Substitutions in a minibinder against a pyridoxamine 5'-phosphate oxidase

The target was pyridoxamine 5'-phosphate oxidase from Methanospirillum.

Target sequence: MDQMTGHDRAITLMSEAKATVLTTIDEQGWPSTRAMLNLRNMETYPDLAPVFDSHQNDLLVYFTTNTSSGKVSQIKNNEKASVYYCDPLTWRGLMLGGVISVVSDPAIKEKIWQKDWTMYYPGGVFDPDYSILCLVPRVAKYYEYLDSVSWNPSDSQ

Starting binder sequence: GELLDFSKMSSEELLAEFDKILFEIKALLGDVLEDADLSGDVVNTPAFKKLPEPLRKAIKTRAKTGSVSEEQLKEVLEARQEAMAKN

Modelled complex:
Amino acid sequence: MDQMTGHDRAITLMSEAKATVLTTIDEQGWPSTRAMLNLRNMETYPDLAPVFDSHQNDLLVYFTTNTSSGKVSQIKNNEKASVYYCDPLTWRGLMLGGVISVVSDPAIKEKIWQKDWTMYYPGGVFDPDYSILCLVPRVAKYYEYLDSVSWNPSDSQ
Amino acid sequence: GELLDFSKMSSEELLAEFDKILFEIKALLGDVLEDADLSGDVVNTPAFKKLPEPLRKAIKTRAKTGSVSEEQLKEVLEARQEAMAKN
């Protein structure tokens, strides 16, 4: 599988996956893994398509979470993270390894905000417990059955 | 956001919407909830206390009895729509 085909299929999988799996590193060096909302899912978050249109080449991922959550403190201590998308029915998977951070730019937090989230963040987009995480991929590996391809999305292609 | 007509939703549709809300709560609050039974320490966390009362009650009922009534499901979805309308 060539890189251009793997990249295009990775984008398709990111737009379809029910959840995004995020792994962070705890203070003892252990991986800690959980499901996250897939903000690239086109059925669930169609209004976020403009946000990700500029990130088709770099595969950048955003997440929302509570500022008070343990994953936020883990990220502040260790910026290395892994993200995984899969569809086991079609034997497709995508692993993204990279650097994760808490987004400080309020314009990004406003662009991502969903009205449905007011139930979880009663202060709205300005709720102090509303956080956006950003993963910048350094390595991508897409697989489909026994075929796979790896690349560096942060490179200029 | 779309406004749902909860009076015309089937029990299956109401449960599907509630399951989406539970997944969102797990994804957002999972670290806070990870070490506690929903019938115990989790209900005292600031993150849980910030949830609307109908949602808090429905979560507690499901943890205690294994089920949630259709009326409670409608109350949760109404609370979500009220929250959306304020923002």

All structures and binding changes described here were predicted by computation, and none was measured.

The first variant combined L to M at position 28, M to A at position 84 and N to Q at position 87. In the starting binder, L28 in helix 1 lay against the target's T64, Y120 and Y121, M84 in helix 4 touched K115 and D116, and the terminal N87 hydrogen-bonded to T118. The calculation favored the variant, which became the reference, the design on which further substitutions were made. M28 reached the target's L37 and W117 as well and formed a backbone hydrogen bond with N66. A84 kept only K115, Q87 touched T118 without the hydrogen bond, and the binder's R80 gained a salt bridge to D116. Flexible methionine may fit the aromatic pocket better, but no substitution can be credited alone.

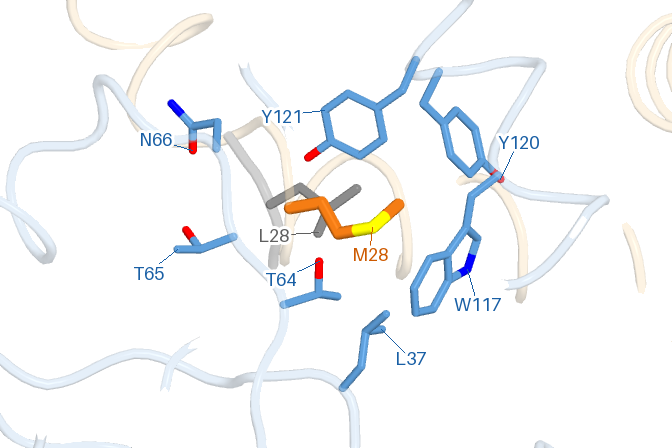
L to M at position 28 near the target's T64, W117, Y120 and Y121, with the old side chain gray, the new one orange and target residues blue. Throughout, dashed lines are the polar contacts of just the one model drawn; the description keeps to bonds found in a majority of the models.

Next came Q to H at position 87, where glutamine rested on the target's T118. Predicted binding was essentially unchanged, and the reference stayed. Histidine only grazed T118, G123 and G124, suggesting that the chain end contributed little.

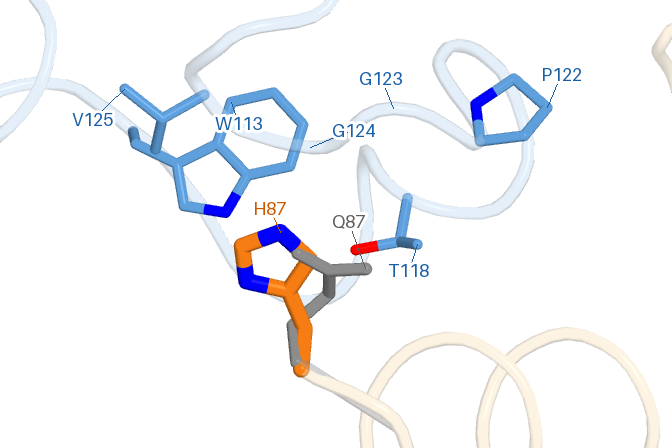
Q to H at position 87, beside the target's T118, G123 and G124.

L to F at position 29 altered a helix 1 residue that touched the target's N66 and Y121. This variant was predicted to bind more tightly and became the reference. Phenylalanine kept both neighbors and added Y120, probably because its broad ring could span the two tyrosines.

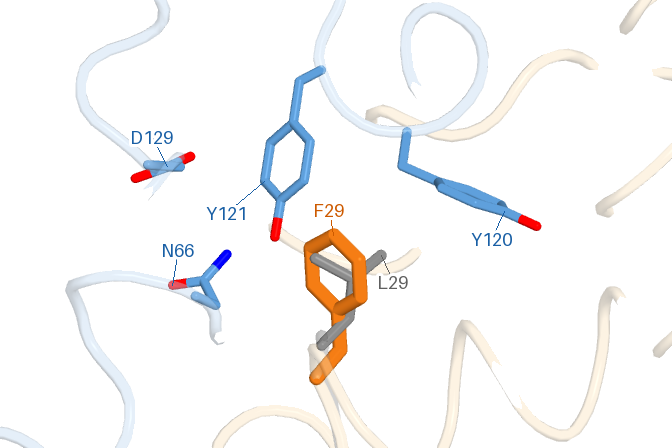
L to F at position 29, with the target's N66, Y120 and Y121.

Helix 1 then received F to P at position 23, I to T at position 25 and F to L at position 29. F23 had covered the target's A19, A35 and L37, I25 had touched Y120, and F29 had met N66 and both tyrosines. Predicted binding was much weaker, so the variant was dropped. P23 scarcely reached L37, T25 hydrogen-bonded to Y120, and L29 made no lasting contact. The binder's I21 also came away from M119 and Y120. Proline may have distorted the helix, compounding the loss of hydrophobic surface.

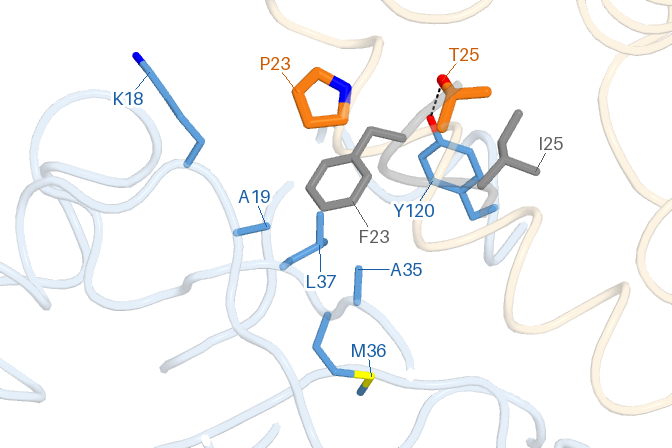
F to P at position 23 and I to T at position 25, with the target's A19, A35, L37 and Y120.

In the loop after helix 2, L to F at position 51 replaced a leucine lying against the target's Y120. The calculation favored it, and it was carried forward. Phenylalanine had the same partner, and a few contacts elsewhere disappeared, so the contacts alone did not explain the gain. An aromatic ring may simply cover tyrosine more fully.

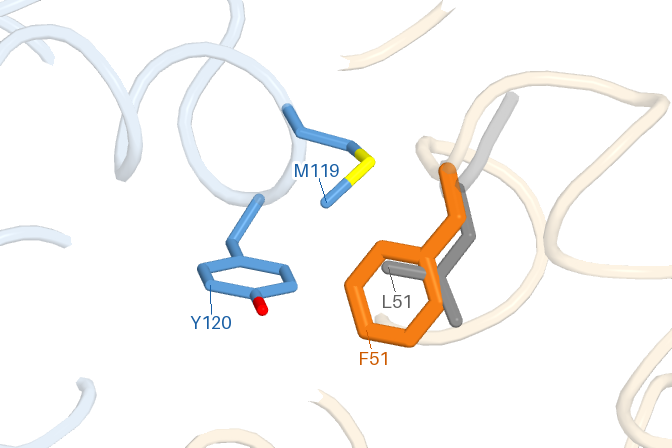
L to F at position 51, near the target's M119 and Y120.

A to G at position 27 removed a helix 1 methyl group that sat on the target's M36 and L37. It made little difference to predicted binding and was not kept. Glycine merely brushed that surface, but the binder's E24 gained a hydrogen bond to Y45 and M28 reached L37, perhaps compensating.

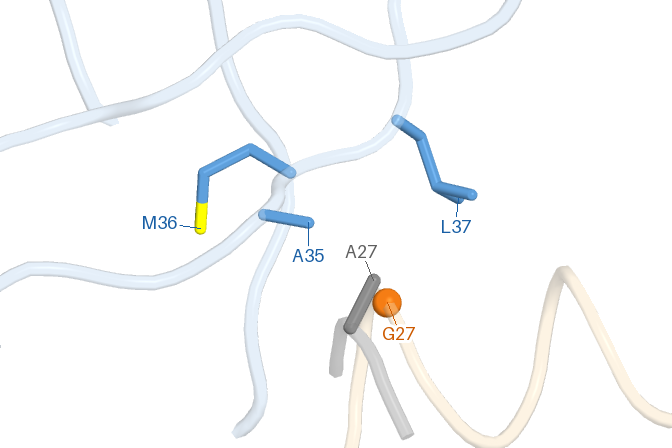
A to G at position 27, facing the target's A35, M36 and L37.

Another variant joined L to F at position 55, R to K at position 80 and A to V at position 84. L55 in helix 3 touched the target's M119 and Y120. In helix 4, R80 lay on M119 and paired with D116, while A84 touched K115. The combination was strongly disfavored by the calculation and discarded. K80 and V84 preserved their predecessors' contacts, but F55 lost Y120 and the binder's A83 lost T118. The larger side chains may have disturbed how these helices sat on the target.

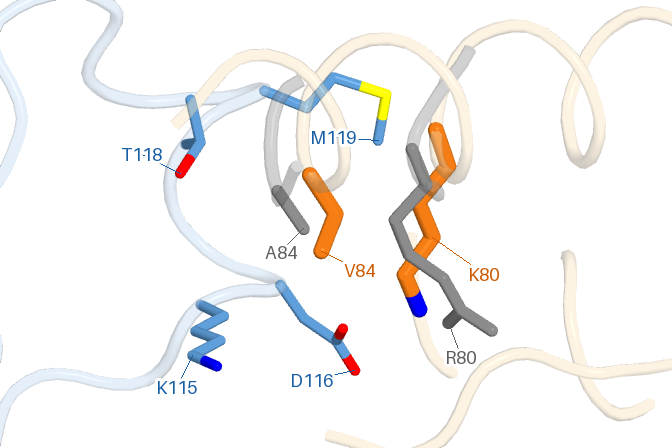
R to K at position 80 and A to V at position 84, with the target's K115, D116 and M119.

K to R at position 20, E to K at position 24 and M to L at position 28 were tried together in helix 1. K20 had only skimmed the target's T44, E24 had touched L37 and hydrogen-bonded to Y120, and M28 had occupied the pocket by W117. The variant was predicted to bind far more weakly and was set aside. R20 found no stable partner, K24 lost the hydrogen bond, and L28 no longer reached W117. Either loss could have mattered, as could the charge reversal at position 24.

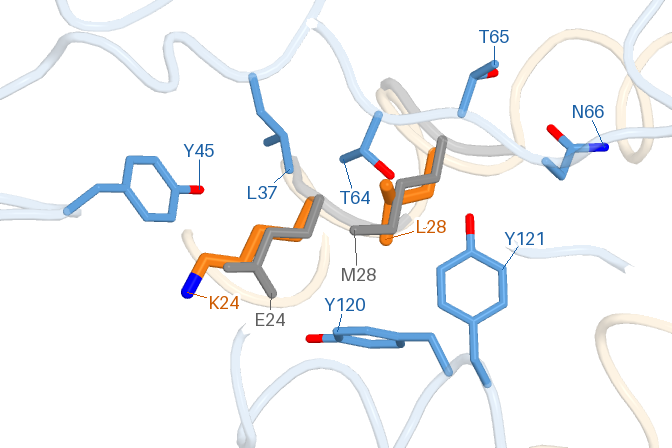
M to L at position 28 and E to K at position 24, among the target's L37, T64, Y120 and Y121.

E to L at position 24 tested that glutamate, with its hydrogen bond to the target's Y120, on its own. Predicted binding was weaker, and glutamate stayed. Leucine still touched L37 and Y120 but could not accept a hydrogen bond, and the binder's M28 slipped off Y120. With the lysine variant, this suggested that the tyrosine hydroxyl benefits from an acceptor here.

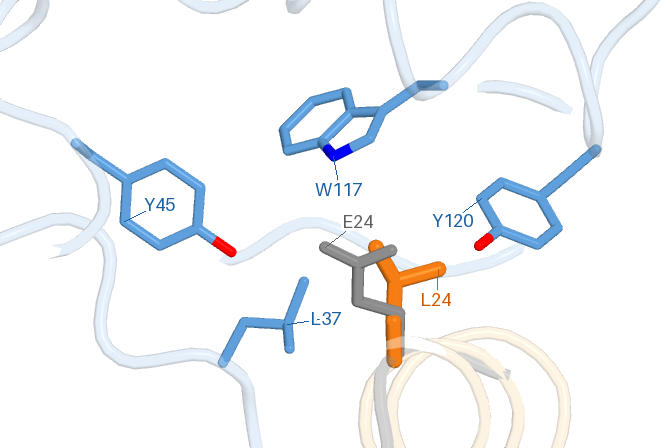
E to L at position 24, near the target's L37, Y45 and Y120.

P to Y at position 52 changed the loop residue leading into helix 3, which rested on the target's M119. The calculation heavily disfavored it, and it was not retained. No reliable bound arrangement emerged, so the new contacts were unknown. Tyrosine may have been too bulky, or the loop may have needed proline's rigidity.

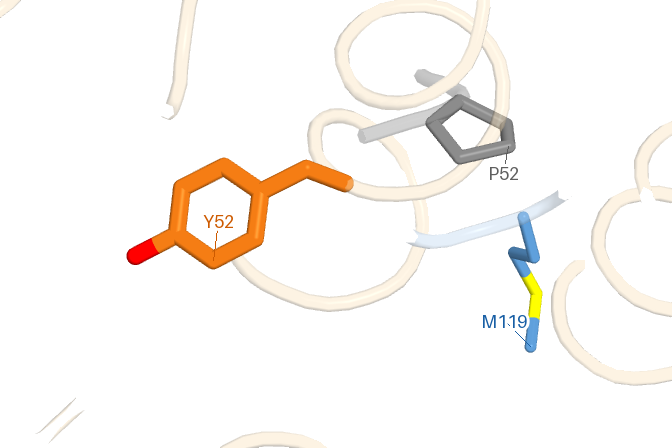
P to Y at position 52 beside the target's M119, with the variant superimposed on the earlier design's pose.

The next variant carried K to D at position 20, F to Q at position 23 and R to K at position 80. The old binder residues had respectively grazed the target's T44, covered A19, A35, M36 and L37, and bridged to D116. It was predicted to bind more weakly, leaving the reference in place. D20 made no persistent contact, K80 kept the salt bridge, and Q23 hardly touched even L37. Uncovering that hydrophobic patch was a plausible cause, consistent with the earlier proline variant, though neither isolated position 23.

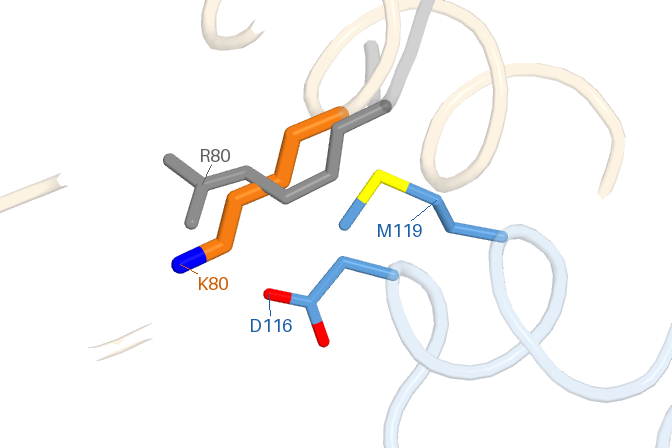
R to K at position 80, with the target's D116 and M119.

A to I at position 83 enlarged a helix 4 residue that touched the target's T118. The calculation showed no clear preference, so alanine remained. Isoleucine reached M119 too, but the added contact evidently brought little by itself.

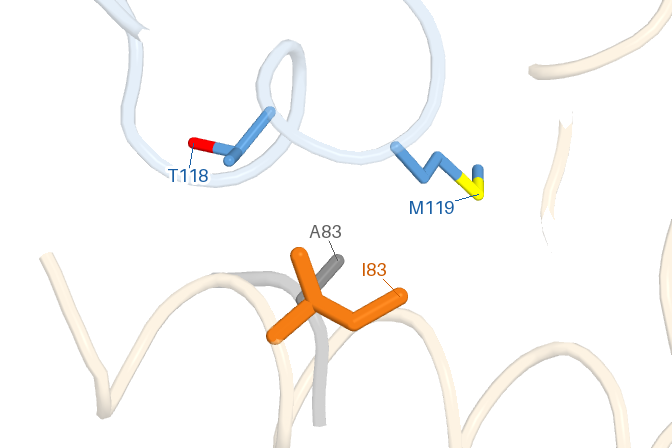
A to I at position 83, next to the target's T118 and M119.

F to L at position 51, L to M at position 55 and Q to N at position 87 followed. The binder's F51 had touched the target's Y120, L55 both M119 and Y120, and Q87 T118. Predicted binding became much weaker, and none was adopted. L51 and N87 kept those partners, while M55 lost Y120, as F55 had. Undoing the favored phenylalanine probably contributed, and leucine's shape may matter at position 55.

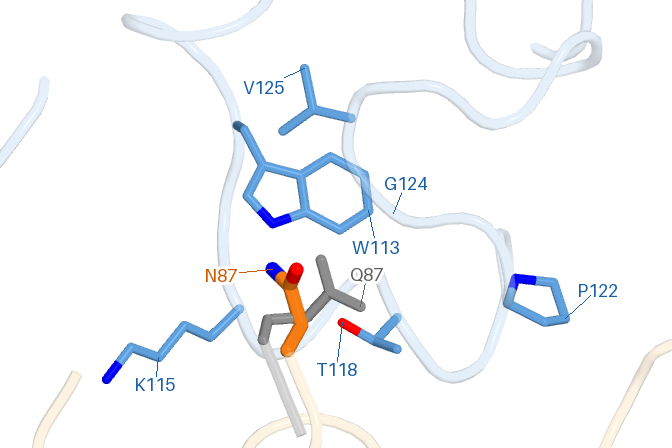
Q to N at position 87, near the target's K115, T118 and G124.

R to Q at position 80 removed the helix 4 charge that paired with the target's D116. Predicted binding stayed about level, and the reference kept arginine. Glutamine still lay against D116 and M119 without a salt bridge, suggesting that the charge pair was dispensable.

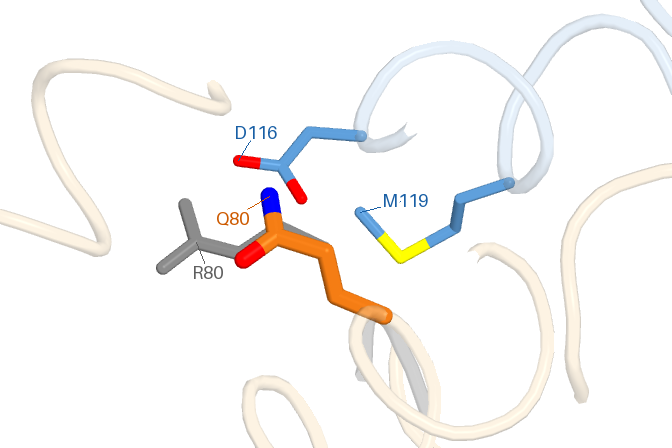
R to Q at position 80, facing the target's D116 and M119.

I to F at position 25, M to V at position 28 and Q to Y at position 87 came as a set. I25 had touched the target's Y120, M28 had reached T64, W117, Y120 and Y121, and Q87 had rested on T118. This variant was predicted to bind much more weakly and was abandoned. F25 only brushed Y120, Y87 moved to G124, and V28 lost T64, W117 and Y120 along with the backbone hydrogen bond to N66. Short, branched valine may have left the pocket underfilled without offering polar bonds in return.

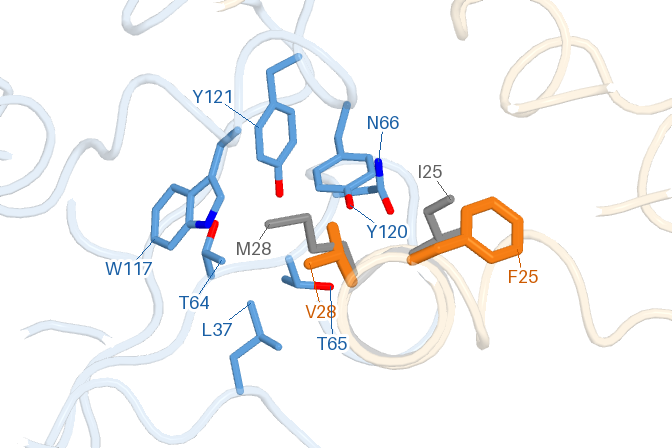
M to V at position 28 and I to F at position 25, with the target's T64, W117, Y120 and Y121.

A to S at position 84 added a hydroxyl in helix 4, where alanine touched the target's K115. It was neither favored nor disfavored to any clear degree, and was not kept. Serine hydrogen-bonded to D116 and the backbone of K115, but such bonds may only replace those otherwise made with water.

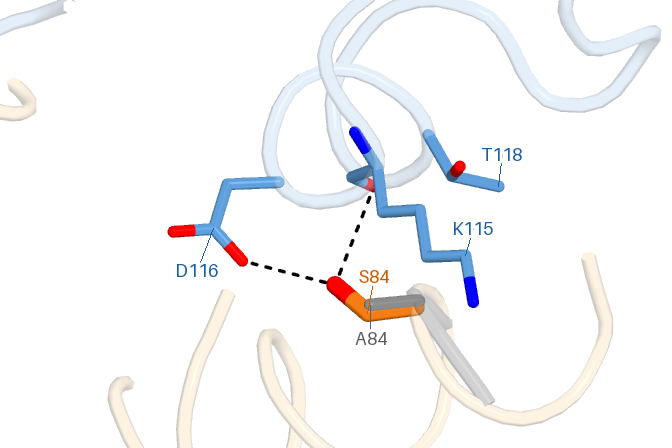
A to S at position 84, beside the target's K115 and D116.

M to N at position 28 put a polar side chain where methionine met the target's T64, W117, Y120 and Y121. Predicted binding was about the same, and methionine stayed. Asparagine gave up W117 and Y120 but hydrogen-bonded to T64, Y121 and the backbone of T65, keeping the backbone bond to N66. Polar bonds apparently made up for the lost packing.

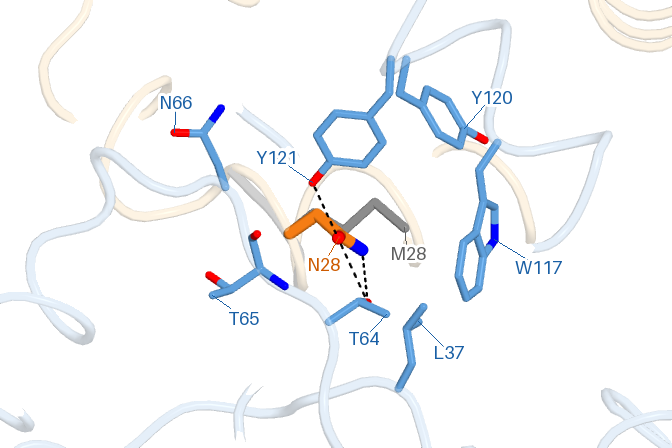
M to N at position 28, among the target's T64, T65, N66 and Y121.

A further variant combined I to L at position 25, K to L at position 60 and A to L at position 83. I25 touched the target's Y120, K60 in helix 3 had no regular target contact, and A83 touched T118. Predicted binding was stronger, making this the new reference. L25 stayed on Y120, L60 remained out of contact, and L83 added M119. Isoleucine had added the same contact without benefit, so the source of the gain was unclear. Leucine's preference for helices may have helped.

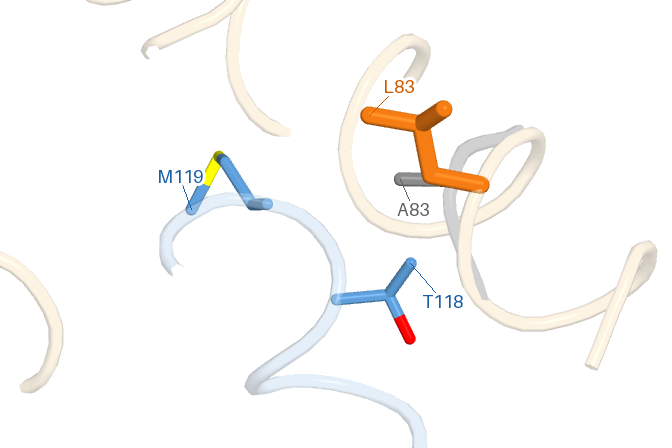
A to L at position 83, with the target's T118 and M119.

That variant was the best overall, predicted to bind far more tightly than the starting design, with a confidently modelled interface. It carried L25, M28, F29, F51, L60, L83, A84 and Q87.

Final binder sequence: GELLDFSKMSSEELLAEFDKILFELKAMFGDVLEDADLSGDVVNTPAFKKFPEPLRKAILTRAKTGSVSEEQLKEVLEARQELAAKQ

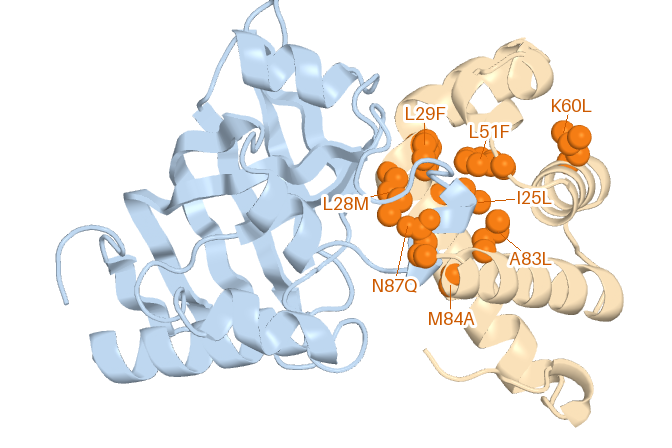
The whole final complex, with the target pale blue, the binder pale orange and side chains that differ from the start as orange spheres.

The predictions favored a binder that surrounded the target's M119, Y120 and Y121 with well-fitted hydrophobic side chains. The clearest evidence was for phenylalanine at binder positions 29 and 51, glutamate at position 24 to accept a hydrogen bond from Y120, and proline at position 52. Position 28 suited methionine for packing or asparagine for hydrogen bonding. Combined variants also pointed, less firmly, to phenylalanine at position 23 over the target's L37 patch and leucine at positions 25 and 55.

Binder positions 27, 80, 83, 84 and 87 each tolerated a single substitution, and extra hydrogen bonds or a salt bridge near the target's D116 brought little predicted benefit. The calculations argued against tyrosine at position 52 and losing the acceptor at position 24. They also cautioned against proline within helix 1, glutamine at position 23, valine at position 28 and replacing L55, although those changes were only seen alongside others.